The starting design was a 69-residue, three-helix minibinder directed at peroxisome biogenesis protein 19-2-like, from flowering plants (Mesangiospermae). All the complexes described here were modelled, and the binding outcomes were predicted from them rather than measured.

Target sequence: MESIVETMMQQLLSKEILYEPMKEIGERYPQWLEEHKASLSKEEYERYSHQHELIKELNGVYENEPNNFTRIVDLMQKMQECGQPPNDIVQELAPEFDFSNLGQLSPEMQESPQNCCIM

Starting design: SRLARVIRRNLQAAAIIAILYPGSPQMPDMLKEFVKRELRKVLPSEREAERIGEMFKEMHRMLVEIFNN

A model of the two together, with the target as the first chain:
Amino acid sequence: MESIVETMMQQLLSKEILYEPMKEIGERYPQWLEEHKASLSKEEYERYSHQHELIKELNGVYENEPNNFTRIVDLMQKMQECGQPPNDIVQELAPEFDFSNLGQLSPEMQESPQNCCIM
Amino acid sequence: SRLARVIRRNLQAAAIIAILYPGSPQMPDMLKEFVKRELRKVLPSEREAERIGEMFKEMHRMLVEIFNN
Repeated sequence: MESIVETMMQQLLSKEILYEPMKEIGERYPQWLEEHKASLSKEEYERYSHQHELIKELNGVYENEPNNFTRIVDLMQKMQECGQPPNDIVQELAPEFDFSNLGQLSPEMQESPQNCCIM
Repeated sequence: SRLARVIRRNLQAAAIIAILYPGSPQMPDMLKEFVKRELRKVLPSEREAERIGEMFKEMHRMLVEIFNN
């Protein structure tokens, strides 16, 4: 019973499915952070920087220990605890995903003209 | 191969979103609709797209339960 759930999770979190897109996302963080540094609070900048470090560590596990499922799950859990990623970066992976139901994450896009498009 | 590439890309995107956005009560339906819409671009069957969308919705629910501390 536990091995069936564990097997399903291993398929879901496998290198075959997740490594390439996770690598693409991680590669976007340095430029994204630099572009948004002036508009982010200190806490936001530190949170996204921490996410980037976790993603790099996860990518290293996929490259060097792809069957270390325990470590992969641990890193995934830490990434979830670190909060949502920058929606812009995930949007590049899924251009047609409708983030508007998560629009509460960007109320400034509707009301504030001082979002990143001016600065 | 075009169909296979689209399905693979959509599965990868949905899995990433399911993992990175665990807290939204609307996310299961958002994932299902995204997967269904993208697959309908290359699959003629509404029933098949619906079935695969339901699989992704269930995948998200499983991830939330497993990672819920």

The binder's first helix lay along a largely hydrophobic surface, with Ile16 against target Leu18, Pro21, Met22 and Leu93, and Leu20 against target Pro85. In the following loop, binder Tyr21 sat among target Gln84, Pro85, Val90, Phe99 and Leu102 and hydrogen-bonded to Asn87. The second helix covered the target loop around Phe97, while the third met the target helices bearing Met9 and Met76. This design was the initial parent, meaning the best design so far, from which each mutant was made and against which it was judged.

The first mutant changed binder Arg8 to Lys, Ile19 to Leu and Tyr21 to Trp. Predicted affinity decreased sharply. In the parent, Arg8 had grazed target Glu16, Ile19 had rested against target Leu13, Leu18 and Met76, and Tyr21 had occupied the site beside target Pro85. The mutant could not be placed reliably on the target, so its contacts offered no explanation, and no single change could be blamed.

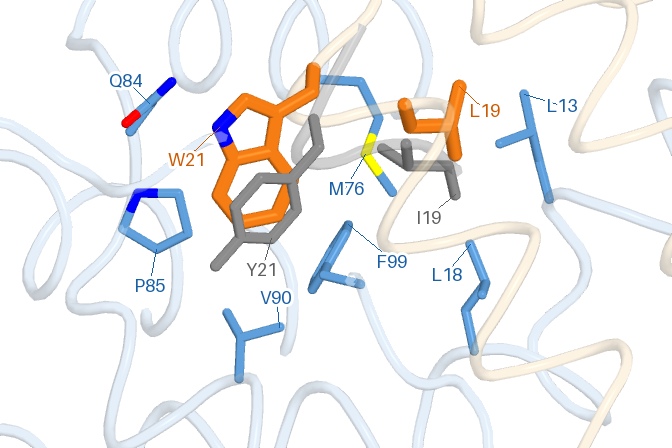
Binder Tyr21 to Trp and Ile19 to Leu, with old side chains in gray, new ones in orange, and target residues including Leu18, Met76, Pro85 and Phe99 in blue. In every panel, a dashed line is a polar contact in that particular model; the text goes by what most predictions agree on, which may be fewer bonds.

Changing Phe67 to Leu in the binder's third helix improved the modelled interface. The ring had contacted target Val73, Met76, Gln77 and Gln80. Leucine stayed against Met76 and Gln80, and its backbone hydrogen-bonded to Gln77. The smaller side chain may have let the end of the helix settle more comfortably. This mutant became the parent.

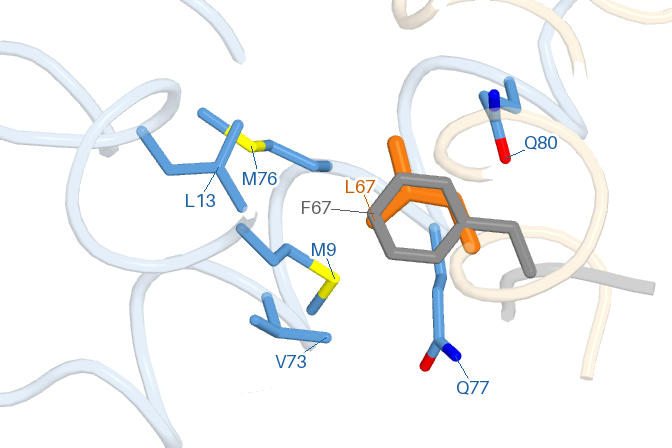
Binder Phe67 to Leu beside target Val73, Met76, Gln77 and Gln80.

Ala13 to Ile, in the first helix, left predicted affinity about the same. Alanine had only brushed target Leu93 and Ala94, whereas isoleucine sat against Ala94. Binder Arg9 gained a hydrogen bond to the backbone of target Leu93, but binder Ile19 lost its backbone bond to target Gln80. The gains and loss may have cancelled, and the parent was retained.

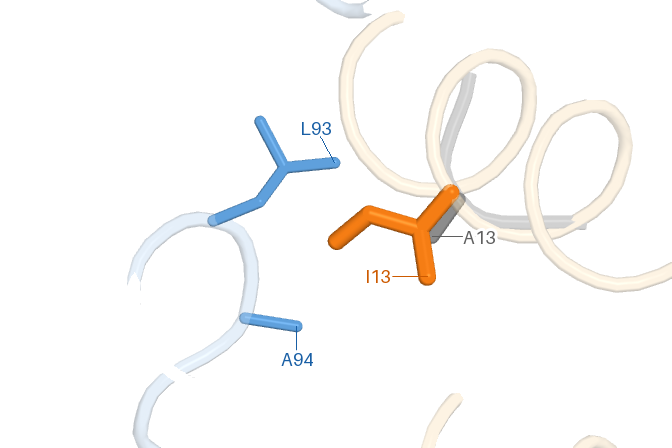
Binder Ala13 to Ile with target Leu93 and Ala94.

A mutant combining Ala15 to Leu, Tyr21 to Phe and Met30 to Leu was expected to be a weaker binder. Without the tyrosine hydroxyl, Phe21 lost the hydrogen bond to target Asn87, and it also left Phe99. Binder Leu30 kept target Phe97 but not Asn101 or Leu102. Binder Ala15 had fitted against target Leu18, while its larger replacement merely skimmed target Ile17. Any of these losses could have mattered, and none of the changes was kept.

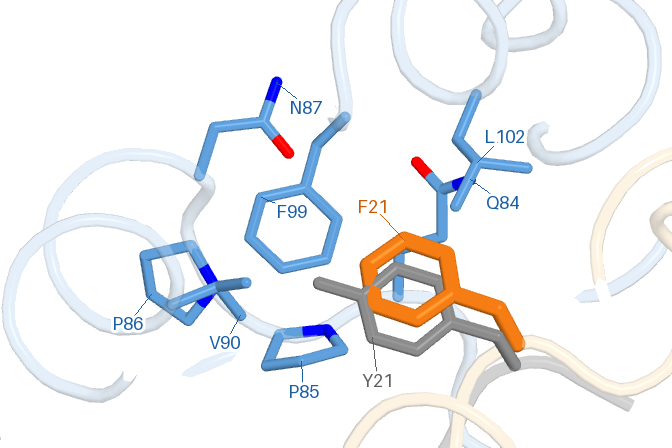
Binder Tyr21 to Phe among target Gln84, Pro85, Asn87, Phe99 and Leu102.

With Ala14 to Met, Leu20 to Phe and Ile66 to Tyr, predicted affinity increased greatly. Met14 reached target Leu12, where alanine had made no lasting contact. At the end of the first helix, Phe20 kept leucine's contact with target Pro85 and extended to Met22, Ile55 and Met79. In the third helix, Tyr66 added target Glu6, Leu13 and Val73 to the existing Met9 contact. Each larger side chain probably buried more nonpolar surface, although their contributions could not be separated. All three passed into the new parent.

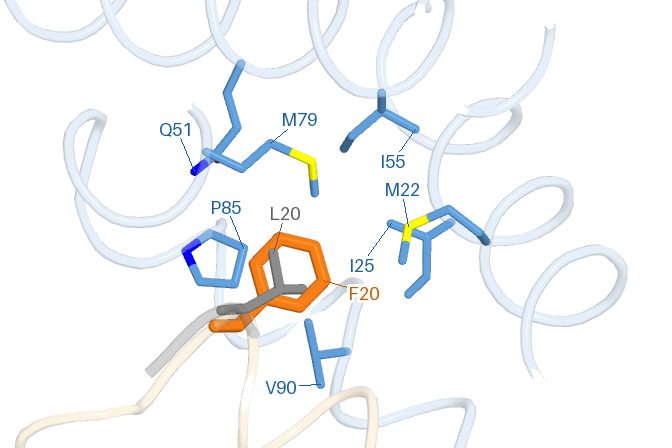
Binder Leu20 to Phe with target Met22, Ile25, Ile55, Met79 and Pro85.

Ala18 to Leu, in the binder's first helix, was computed to be unfavorable and was dropped. The backbone hydrogen bond to target Gln80 survived, and leucine added contact with target Met9. However, binder Ala15 and Ile16 both lost target Leu18, and Ile16 also lost target Ile25. The longer side chain may have shifted the helix, making its own contact at its neighbors' expense.

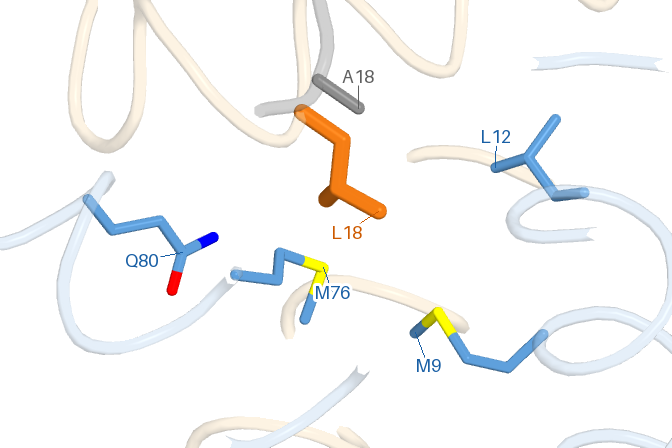
Binder Ala18 to Leu near target Met9, Leu12, Met76 and Gln80.

Ser24 to Gly, in the loop after the first helix, was expected to reduce affinity. Serine had made only glancing contact with target Leu102, and glycine made none that persisted, so the contacts explained little. Glycine allows more backbone freedom, which might have loosened the loop carrying binder Tyr21. Serine stayed.

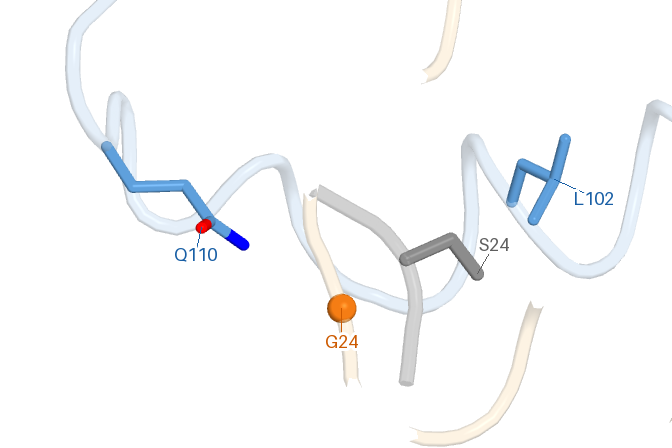
Binder Ser24 to Gly with target Leu102 and Gln110.

The next mutant carried Ile19 to Val, Phe20 to Ile and Asn68 to Gln, and the modelled interface deteriorated. Val19 still met target Met76, and binder position 68 had no stable target contact before or after. Ile20, however, retained only target Pro85, giving up Met22, Ile55 and Met79. Its shorter reach was the likeliest cause, though binder Tyr66 also lost target Glu6 and Val73. The parent stood.

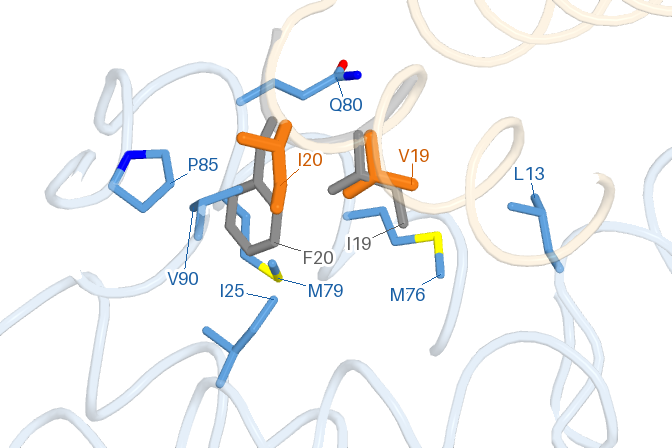
Binder Phe20 to Ile and Ile19 to Val beside target Met76, Met79, Gln80 and Pro85.

Glu38 to Gln, in the second helix, was computed to be roughly neutral. The glutamate had lain near the similarly charged target Glu96, and the uncharged glutamine touched that residue only lightly. Repulsion between surface charges is often screened by water, which could explain why removing it achieved so little. The change was not carried forward.

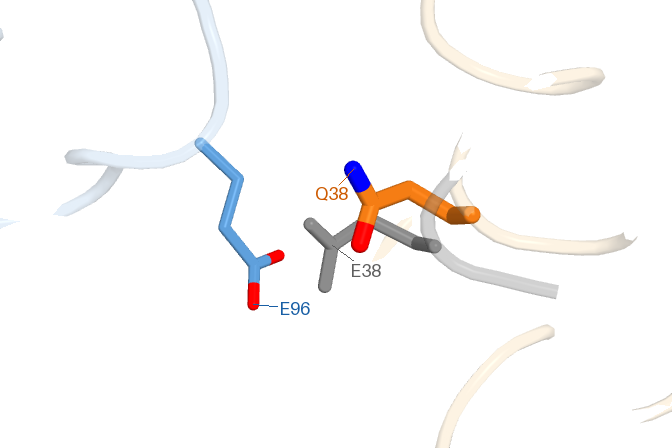
Binder Glu38 to Gln opposite target Glu96.

In the same helix, Met30 to Phe made no appreciable difference to predicted affinity. Both side chains lay against target Phe97 and Leu102, suggesting that this loop accepted either a flexible hydrophobic chain or a ring. The parent kept methionine.

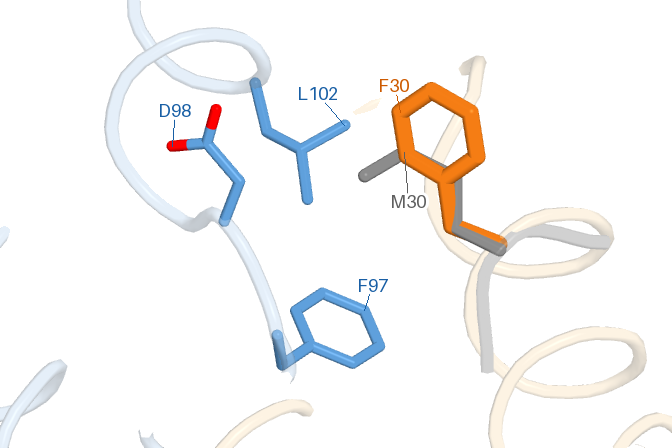
Binder Met30 to Phe with target Phe97, Asp98 and Leu102.

Together, Phe20 to Leu, Met30 to Phe and Tyr66 to Met were expected to give a much weaker binder. Leu20 held target Pro85 but no longer reached Met22, Ile55 or Met79. Met66 kept target Met9 and found Phe69, while losing Glu6, Leu13 and Val73. Phe30 lost target Phe97 here, but that change had been neutral alone, so the missing rings at binder positions 20 and 66 were the more plausible cause. The mutant was set aside.

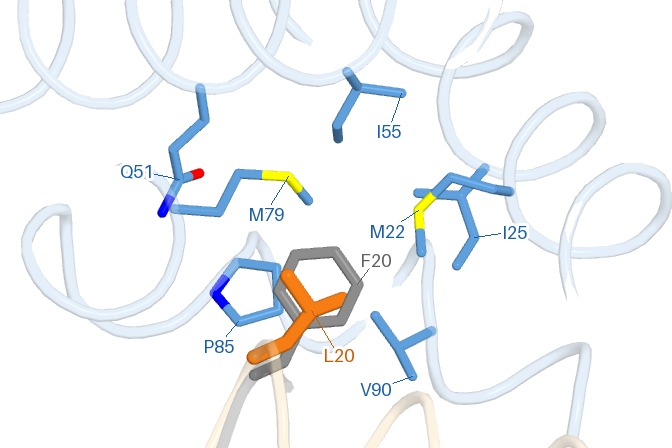
Binder Phe20 to Leu among target Met22, Ile55, Met79 and Pro85.

After Gln26 to Glu, Met27 to Ala and Tyr66 to Phe, predicted affinity was essentially unchanged, and the parent remained. Phe66 lost target Glu6 but preserved Met9, Leu13 and Val73, suggesting that the ring mattered more than the hydroxyl. In the second helix, position 26 gave up its hydrogen bond to the backbone of target Asn101, while Ala27 lost target Phe97 and scarcely reached Leu102. New contacts from binder Ile17 and Ser24 to target Leu102 may have compensated.

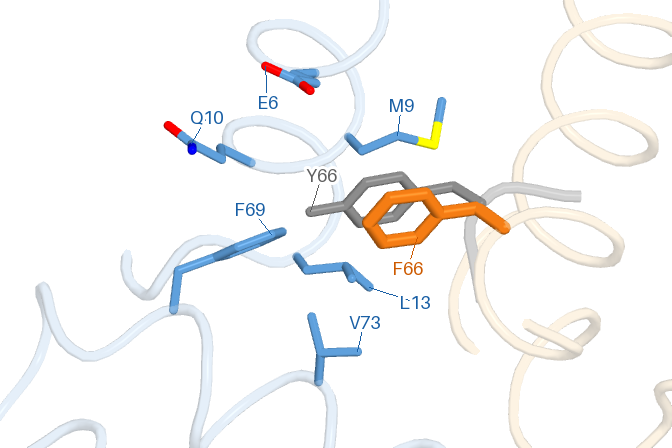
Binder Tyr66 to Phe near target Glu6, Met9, Leu13 and Val73.

Another mutant paired Gln26 to Gly and Met27 to Ala with His60 to Phe, and the modelled interface was neither better nor worse. Again, the bond from position 26 to target Asn101 and the contact from position 27 to target Phe97 disappeared, while binder Ile17 and Ser24 engaged target Leu102. Neither side chain at binder position 60 consistently met the target. The start of the second helix thus appeared tolerant, but the changes were not adopted.

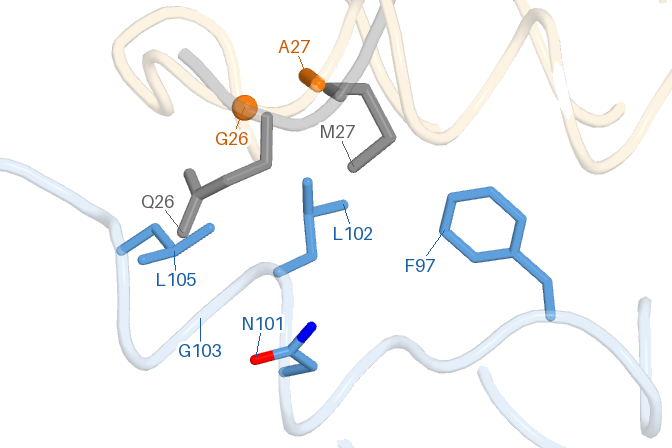
Binder Gln26 to Gly and Met27 to Ala with target Phe97, Asn101, Leu102 and Leu105.

Arg8 to His, Tyr21 to Leu and Met30 to Phe were together computed to have little effect. His8 preserved the hydrogen bond to the backbone of target Glu16 but not the salt bridge with Glu20. Leu21 kept target Gln84 and Phe99 and gained Val90, while losing Pro85, Leu102 and the Asn87 hydrogen bond. Phe30 retained target Leu102 but not Phe97. The salt bridge from binder Lys41 to target Glu96 also vanished, so these lost polar links seemed dispensable in this combination. The parent was unchanged.

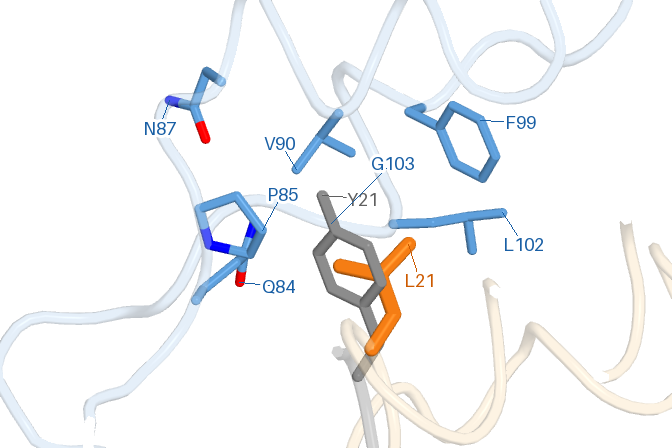
Binder Tyr21 to Leu among target Gln84, Pro85, Asn87, Val90 and Phe99.

With Arg8 to Lys, Tyr21 to Ile and Leu63 to Trp, the modelled interface deteriorated severely. Lys8 made neither of arginine's bonds to target Glu16 and Glu20, and Ile21 retained only target Phe99. Isoleucine branches closer to the backbone than leucine and may have fitted this site less well. Binder Trp63 added target Leu12 and Leu18 to Met9 and Leu13, but possibly crowded its neighbors, since binder Met62 lost target Met9 and binder Tyr66 lost target Leu13. These effects could not be disentangled, and the mutant was discarded.

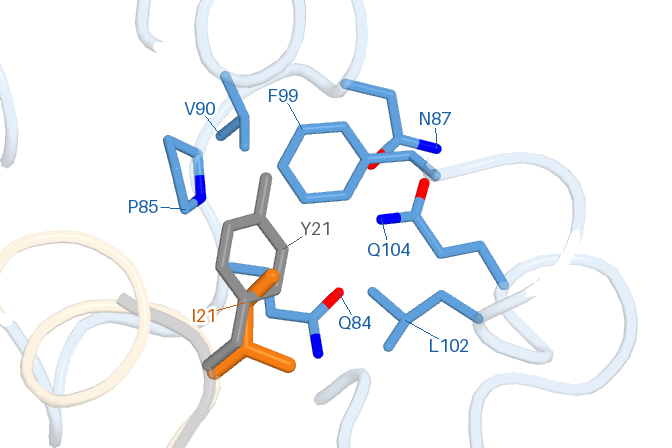
Binder Tyr21 to Ile beside target Gln84, Pro85, Phe99 and Leu102.

Ala13 to Ile, Ile17 to Leu and Ala18 to Thr, all in the binder's first helix, were expected to enhance affinity. Ile13 gained target Ala94, Leu17 maintained contact with target Phe97 and Phe99, and Thr18 kept the backbone bond to target Gln80. Nearby, binder Ile16 gained target Pro21, binder Phe20 gained target Ile25, and binder Arg9 bonded to the backbone of target Leu93. Since Ile13 alone had been neutral in an earlier parent, the benefit may have come from the other changes or from a joint reseating of the helix. All three were kept.

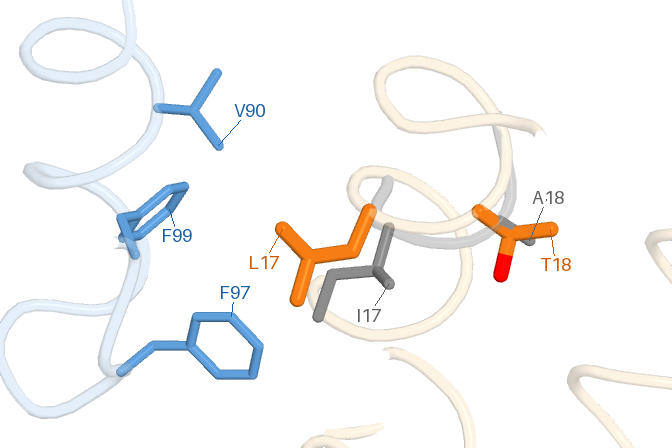
Binder Ile17 to Leu and Ala18 to Thr with target Val90, Phe97 and Phe99.

That mutant was the best design overall, with a confidently modelled interface and far higher predicted affinity than the start. It carried Ala13 to Ile, Ala14 to Met, Ile17 to Leu, Ala18 to Thr, Leu20 to Phe, Ile66 to Tyr and Phe67 to Leu.

Final design: SRLARVIRRNLQIMAILTIFYPGSPQMPDMLKEFVKRELRKVLPSEREAERIGEMFKEMHRMLVEYLNN

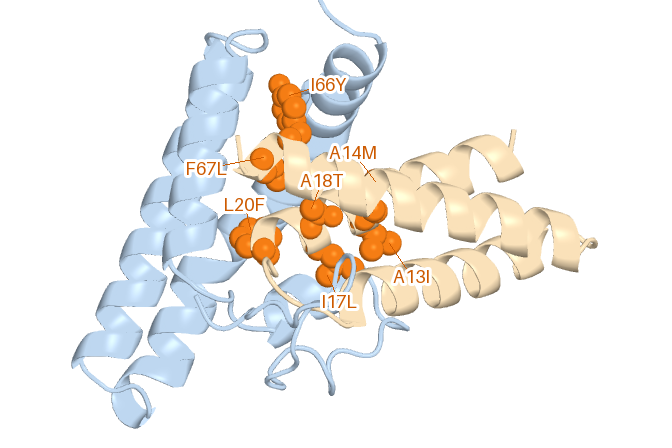
The whole final complex, with the target in pale blue, the binder in pale orange, and side chains that differ from the start as orange spheres.

The predictions favored broad hydrophobic coverage of this target. The best designs had phenylalanine at binder position 20, reaching target Met22, Ile55 and Met79, and an aromatic ring at 66 against target Met9, Leu13 and Val73, although both preferences were inferred from combined changes. Leucine was preferred to phenylalanine at 67. Binder Met14, Ile16, Leu17 and Ile19 supplied much of the remaining nonpolar face, while position 21 accommodated tyrosine or, in one combination, leucine. Methionine and phenylalanine served equally at 30, and the changes tried at 26, 27, 38 and 60 mattered little.

The predictions disfavored leucine at binder position 18 and glycine at 24, each tested alone. Less directly, they argued against aliphatic replacements at 20 and 66, and against combinations containing lysine at 8, extra bulk at 15 or 63, or tryptophan, phenylalanine or isoleucine at 21. Larger side chains tended to be favored where they reached uncovered hydrophobic surface while leaving their neighbors' packing largely intact.